# Mutational analysis of a nanobody against archaeal ribosomal protein eL30

The target was archaeal eL30, a protein of the large ribosomal subunit. Its binding site comprised a lysine-bearing helical face and neighbouring loops with both acidic and basic residues.

Target sequence: MVPKKRSQSAMSSIDTSRKKIKEFDIDTNIKVAYKTGKIIYGKKQVLKELRQNPFKMLIIANNCPKELENQLNYYNSLMKNKLFIYKYKGSSWDLGLACAKPYMISVIGVIDSGDSDLLSLRAN

Starting nanobody (VHH, 113 residues): DVQLVESGGGLVQPGGSLRLSCAASESIFSTHPPAWYRQGPGEQRELVAVIFLDGDIAYADSVKGRFTISRDNAKNMVYLLMSNLRPEDTAVYYCNRLKGGPWGQGTQVTVSS

Predicted starting complex, target first:
Amino acid sequence: MVPKKRSQSAMSSIDTSRKKIKEFDIDTNIKVAYKTGKIIYGKKQVLKELRQNPFKMLIIANNCPKELENQLNYYNSLMKNKLFIYKYKGSSWDLGLACAKPYMISVIGVIDSGDSDLLSLRAN
Amino acid sequence: DVQLVESGGGLVQPGGSLRLSCAASESIFSTHPPAWYRQGPGEQRELVAVIFLDGDIAYADSVKGRFTISRDNAKNMVYLLMSNLRPEDTAVYYCNRLKGGPWGQGTQVTVSS
């Protein structure tokens, strides 16, 4: 077996870019997920549920507080880093709007992606 | 097995309009949100528009304000009205339910001057 090299990472990055000629429409997929699946919103609820680990993935805002990100990574390390955490390009304000909530949201947990393609982000 | 027949595609100039139709052989949209997808040259199939079961609608960002999805429950039909068409809208258009399959033949939309 040939060990993975840094040049392999560059090739993976190129392949990912080519497959996304059009950007993945994450805001639409978040809406599909909460309309047809199940999403947990916010720091308190996500951290409360993490001990049972019902999540298929997490989405965190670009400005997610470092302390919260550290807590999430700590829990993930206890799960052998099997929990996929996707970093949303927008702020917590933008993530709140994507979830149709009138408040800022730093993290959401996807329990059931429903009919969305959110879980395709994990295939990278 | 559900059969899906898309129609209404064609060749149109930029800024033009087309109305796509989707006929389903069975009533699948009462339990699954009807949706339109498209696949352009060298691209993966992408969601364009959907009507959720509660009547709410979502559009891909690239088509918001230009495309309108609608349905006729009595006829088991789903439509896509496309306005102000651009060359980048060129694709084969498919109807289905969300996260659907199997797929019909689709209908080709070509936007070219």
């Amino acid at each position: 077996m040939v060990p993975k090299k840094r040049s392999q990472s560059a090739m993976s990055s190129i392949d990912t870019s080519r497959k996304k000629i059009k950007e993945f429409d994450i805001d639409t997929n978040i809406k599909v997920a909460y309309k047809t699946g199940k999403i947990i919103y916010g720091k308190k609820q996500v951290l409360k549920e993490l001990r049972q680990n019902p999540f298929k993935m997490l989405i965190i805002a670009n400005n997610c507080p470092k302390e919260l990100e550290n807590q999430l990574n700590y829990y993930n390390s206890l799960m052998k880093n099997k929990l996929f955490i996707y970093k949303y390009k927008g702020s917590s304000w933008d993530l709140g709007l994507a979830c149709a909530k009138p408040y800022m949201i730093s993290v959401i947990g996807v329990i059931d992606s429903g009919d969305s393609d959110l879980l395709s982000l994990r295939a990278n | 097995d559900v059969q899906l027949v898309e129609s209404g595609g064609g060749l149109v100039q930029p800024g033009g309009s087309l109305r796509l139709s989707c006929a389903a052989s069975e009533s699948i949209f009462s339990t699954h949100p009807p949706a339109w997808y498209r696949q352009g040259p060298g691209e993966q199939r992408e969601l364009v528009a959907v009507i959720f079961l509660d009547g709410d609608i979502a559009y891909a960002d690239s088509v918001k304000g230009r495309f309108t999805i609608s349905r006729d429950n009595a006829k088991n039909m789903v439509y896509l009205l496309m306005s102000n068409l651009r060359p980048e809208d060129t694709a084969v258009y498919y109807c289905n339910r969300l996260k659907g399959g199997p797929w019909g033949q689709g209908t080709q939309v070509t936007v070219s001057s």

All structures and effects on binding reported here were computed by structure prediction, and none was measured in a laboratory. Residues are numbered sequentially along each chain, without an antibody numbering scheme.

In the starting complex, the binder's CDR2 lay against target helix residues T28, K31, V32, K35 and T36, while CDR3 reached target D115. Binder framework residues E43 and E46 formed salt bridges with target K22. Each variant was made from the best design so far, termed the template.

## 1. Y59N

Binder Y59, in CDR2, made a backbone hydrogen bond to target T28. Under Y59N, predicted binding was better, and the variant became the template. Asparagine kept the same bond, so the contacts did not explain the gain.

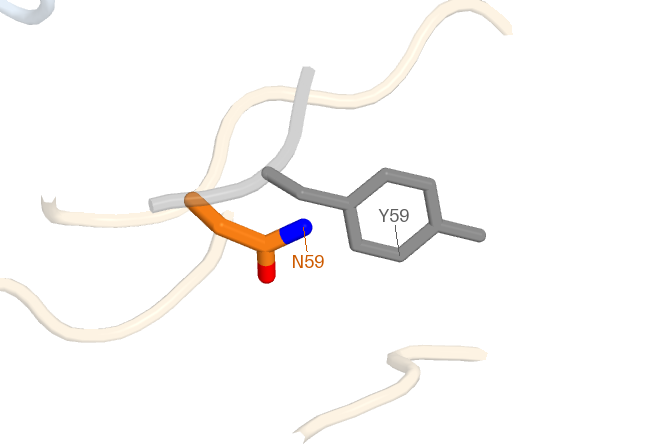
Y59N is shown with the old side chain in gray and the new in orange; target residues, blue in close-ups, are too distant to appear here. Here and below, any dashes link polar atoms that lie close in one sampled model; the text counts only contacts that most of the models share.

## 2. F52K

Binder F52, in CDR2, rested against target K31, V32, K35 and T36. After F52K, the predicted affinity was far lower, and the binder could not be placed reliably. The mutation probably removed a nonpolar contact while bringing positive charge close to two target lysines.

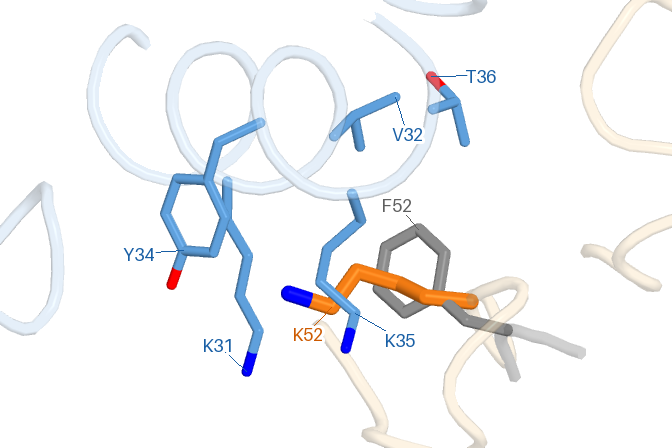
F52K is overlaid on the template's pose beside target K31, V32, Y34, K35 and T36.

## 3. F52M

F52M substituted a flexible, nonpolar chain for the ring covering target V32 and its neighbours. With this mutation included, the binder was expected to underperform the template by a wide margin. Its position on the target was uncertain, suggesting that hydrophobicity alone could not replace the ring.

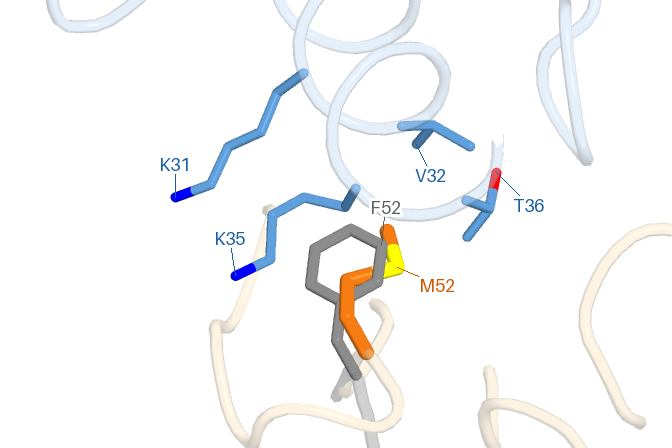
F52M is overlaid on the template's pose beside target K31, V32, K35 and T36.

## 4. F52L

The binder was altered by F52L, which put a branched aliphatic residue at the same helix contact. Its modelled grip was thereby greatly loosened, and no dependable arrangement emerged. Leucine may have lacked the broad, flat surface that phenylalanine presented to the helix.

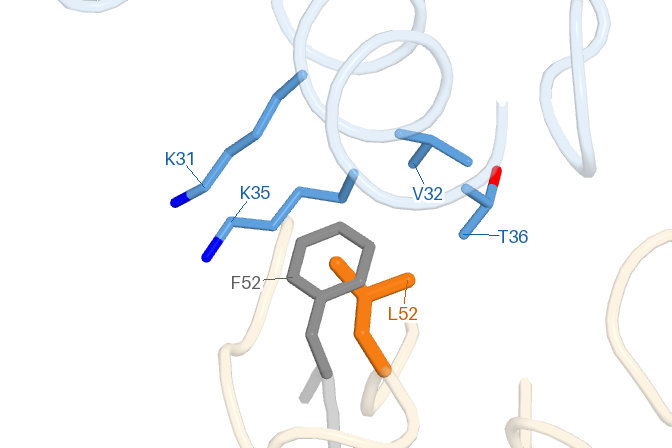
F52L is shown with target K31, V32, K35 and T36.

## 5. F52N + I57L

This variant changed both the helix-facing ring and binder I57, which made a backbone hydrogen bond to target K31. F52N + I57L left the nanobody a far weaker binder in the prediction, with no well-defined interface. Loss of the ring was a plausible cause, although the two mutations were not separated.

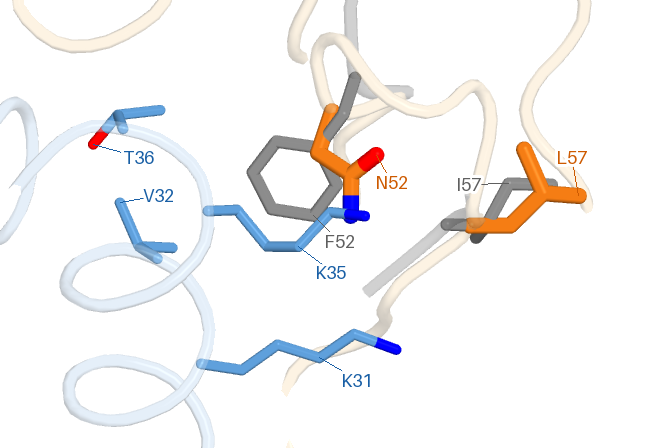
F52N + I57L is overlaid on the template's pose beside target K31, V32, K35 and T36.

## 6. A58D

Binder A58, in CDR2, sat against target K31. In the A58D variant, the computed association was far weaker than in the template, and the contacts could not be resolved. Although aspartate can pair with lysine, this position may have offered too little room or water for a carboxylate.

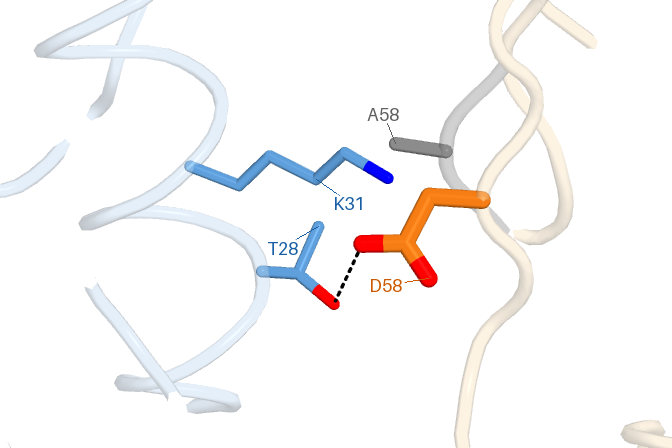
A58D is shown with target T28 and K31.

## 7. D56Q

Binder D56, in CDR2, formed salt bridges with target K31 and K35 and lay against the latter. Under D56Q, predicted binding was far worse, with no trustworthy placement of the binder. Glutamine is polar but neutral, so the likely cost was the lost charge pairing with both lysines.

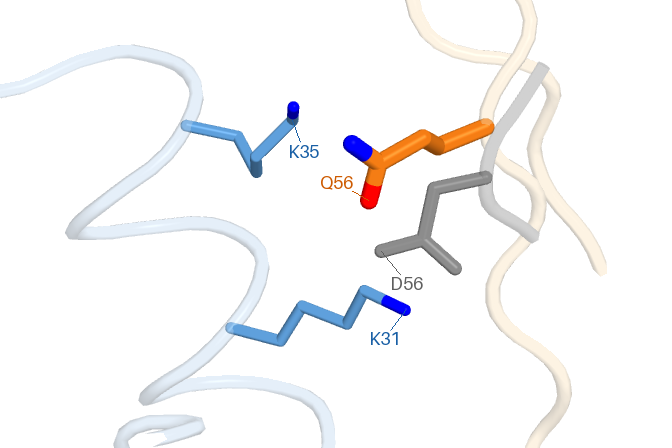
D56Q is shown with target K31 and K35.

## 8. D56S

D56S exchanged the same lysine-bridging carboxylate for a small hydroxyl group. After this mutation, the computed affinity was far lower, and the interface was again undefined. Similar losses with neutral residues of different sizes pointed to charge as the important property.

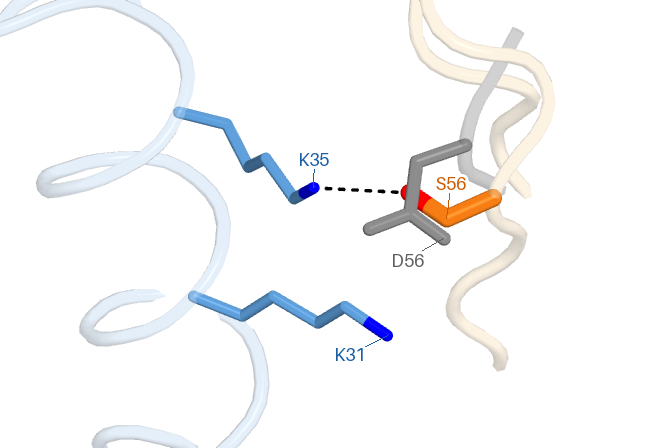
D56S is shown with target K31 and K35.

## 9. A58E

A58E replaced the methyl group touching target K31 with a long acidic chain. As long as A58E was included, the binder was predicted to fall far short of the template. No reliable complex emerged. Glutamate's extra reach over aspartate brought no rescue, consistent with a need for a small or uncharged residue.

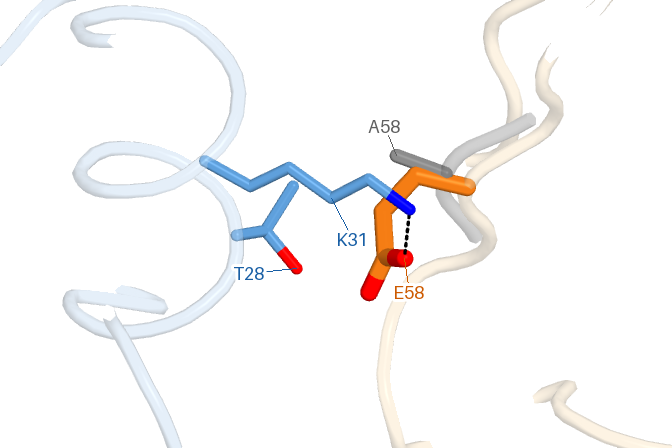
A58E is shown with target T28 and K31.

## 10. F52Y + L98N

The binder was altered by F52Y + L98N, affecting the ring on the target helix and a CDR3 leucine that contacted target D115. Its predicted grip was thereby loosened considerably, and its orientation became uncertain. Tyrosine preserved aromaticity, but its added hydroxyl, the loss of leucine or both could have been responsible.

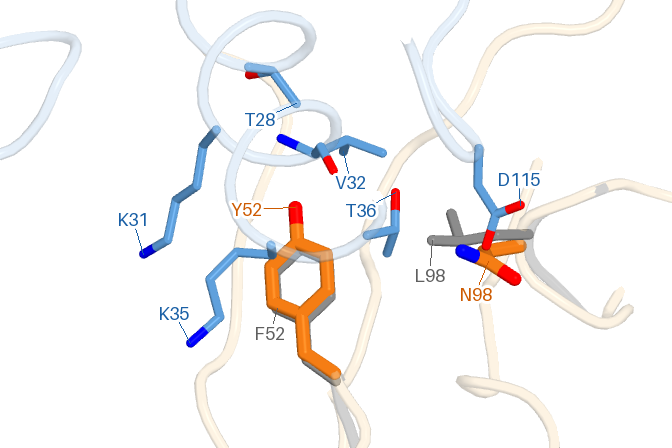
F52Y + L98N is overlaid on the template's pose beside target T28, K31, V32, K35, T36 and D115.

## 11. I57Q

Binder I57 engaged target K31 through a backbone hydrogen bond. I57Q left the nanobody about as good a binder in the prediction, and it was not carried forward. Glutamine retained the bond, suggesting that this contact depended little on the side chain.

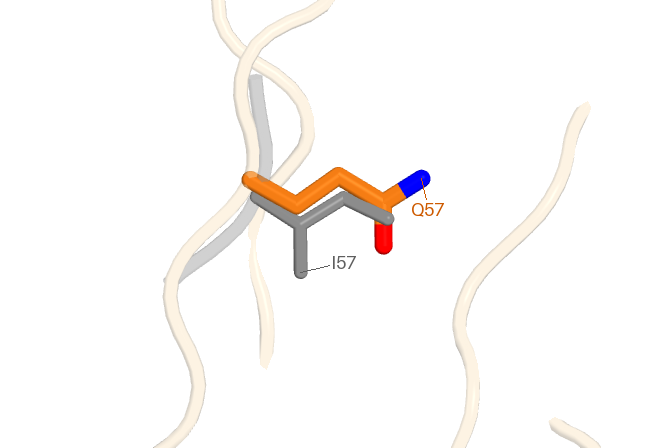
I57Q is shown with no target residue near enough to be drawn.

## 12. K99H

Binder K99, in CDR3, lay against target D115. In the K99H variant, the modelled association was far weaker than in the template, and no binding geometry could be assigned with confidence. Histidine is shorter and mostly neutral, so it probably complemented this acidic loop less well than lysine.

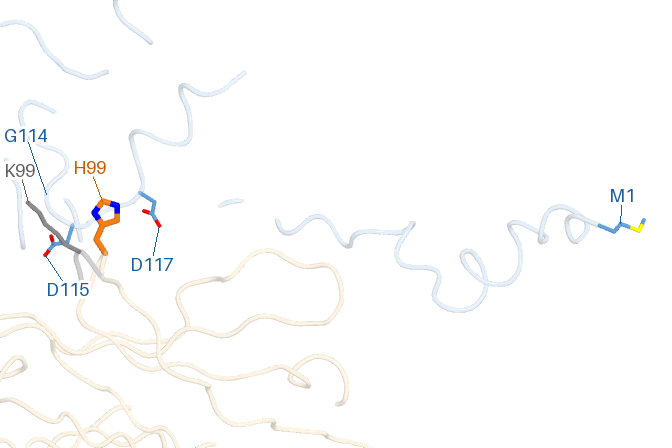
K99H is shown with target M1, G114, D115 and D117.

## 13. P34A + N59I

Binder P34, in CDR1, had no persistent target contact, whereas binder N59 made a backbone hydrogen bond to target T28. Under P34A + N59I, predicted binding was better, and both mutations entered the template.

A34 likewise made no lasting contact, and I59 only grazed target T28. Elsewhere, binder H32 gained a hydrogen bond to target D115, binder L98 met target V32, and binder K99 formed a salt bridge with target D117. Removing the proline may have let the loops settle differently, but neither mutation was tested alone.

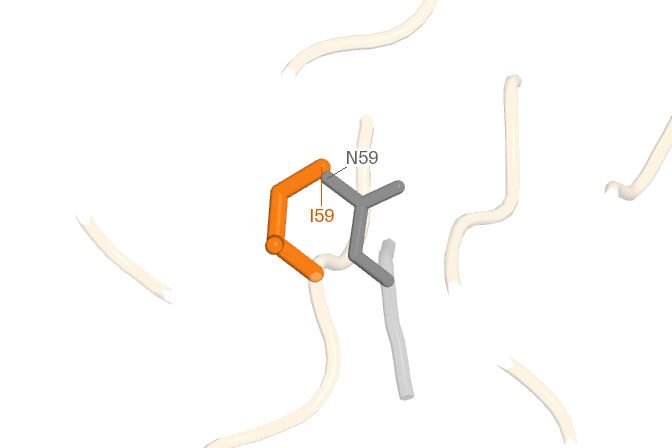
N59I is shown with no target residue in drawing range.

## 14. H32N + I59Y

Binder H32, in CDR1, was hydrogen-bonded to target D115, and binder I59 lightly brushed target T28. After H32N + I59Y, the predicted affinity was far lower, and the template was retained.

N32 had no stable target contact, Y59 remained marginal to target T28, and binder D61 lost its backbone hydrogen bond to target D25. Tyrosine had also been less favorable than asparagine in variant 1, but its share of this loss could not be isolated.

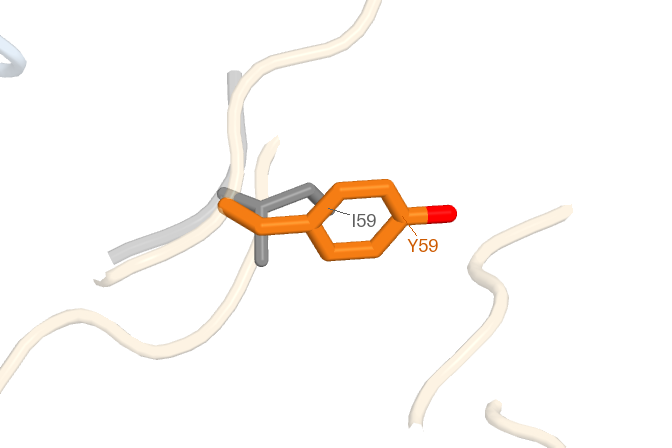
I59Y is shown with no target residue close enough to appear.

## 15. A58W

A58W introduced a large aromatic side chain where alanine met target K31. With A58W included, the binder was expected to underperform the template severely. It could not be positioned with confidence. Since both acidic and aromatic replacements were costly, limited space was the simplest explanation.

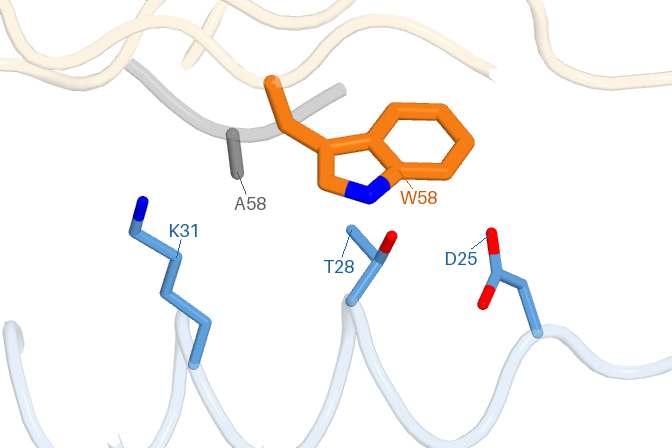
A58W is shown with target D25, T28 and K31.

## 16. P33N

The binder was altered by P33N, at a CDR1 proline in slight contact with target T36 and D115. Its predicted grip was thereby tightened, and the variant became the template.

N33 touched the same residues just as lightly. Binder I59 gained a backbone hydrogen bond to target T28, while the bond from binder H32 to target D115 disappeared. Packing was also lost between binder F52 and target K31, and between binder L98 and target V32. The loop may have relaxed without proline, but the contacts did not account for the improvement.

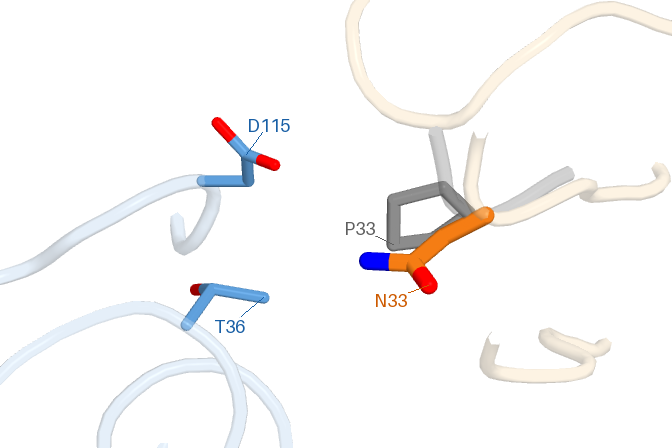
P33N is shown with target T36 and D115.

## 17. F52H

In this template, binder F52 contacted target V32, K35 and T36. F52H left the nanobody a far weaker binder in the prediction, without a dependable placement. Histidine's smaller, more polar ring probably matched the nonpolar parts of these residues poorly.

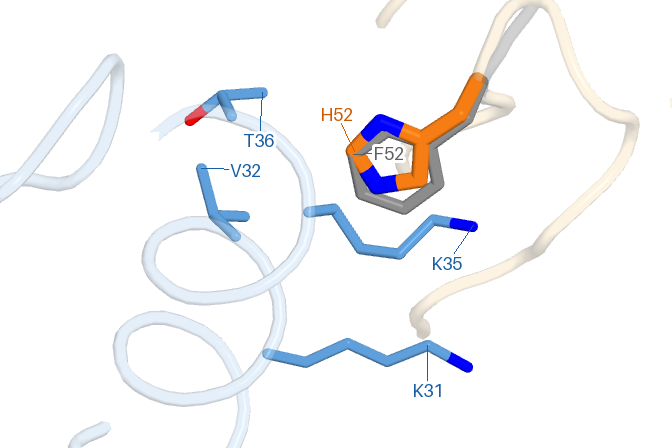
F52H is overlaid on the template's pose beside target K31, V32, K35 and T36.

## Final design and target preferences

The best design was variant 16, which differed from the start by P33N + P34A + Y59I. Its predicted binding was far better than that of the starting nanobody, and its interface was modelled with confidence.

Final sequence: DVQLVESGGGLVQPGGSLRLSCAASESIFSTHNAAWYRQGPGEQRELVAVIFLDGDIAIADSVKGRFTISRDNAKNMVYLLMSNLRPEDTAVYYCNRLKGGPWGQGTQVTVSS

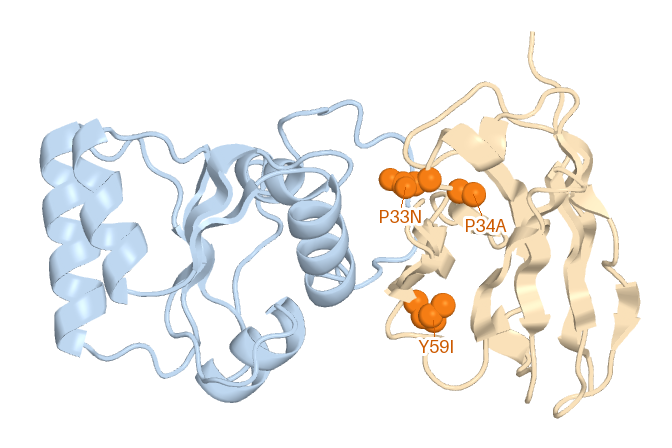
The final complex is shown with the target in pale blue, the binder in pale orange and the side chains that differ from the start as orange spheres.

The predictions favored preserving the CDR2 side chains that faced the target helix: phenylalanine at binder position 52 against target V32, K35 and T36, a negative charge at 56 for target K31 and K35, and a small alanine at 58. In CDR3, lysine at 99 was preferred beside target D115. Salt bridges from binder D54 to target K35 and from binder E43 and E46 to target K22 persisted, although their importance was not tested.

The predicted gains arose at binder positions with little side-chain contact, in variants that replaced the CDR1 prolines or changed position 59, while position 57 tolerated glutamine. The predictions thus favored exploring such peripheral positions, and avoiding replacement of binder F52, neutralization of D56, enlargement of A58, histidine at 99 and the combination H32N + I59Y.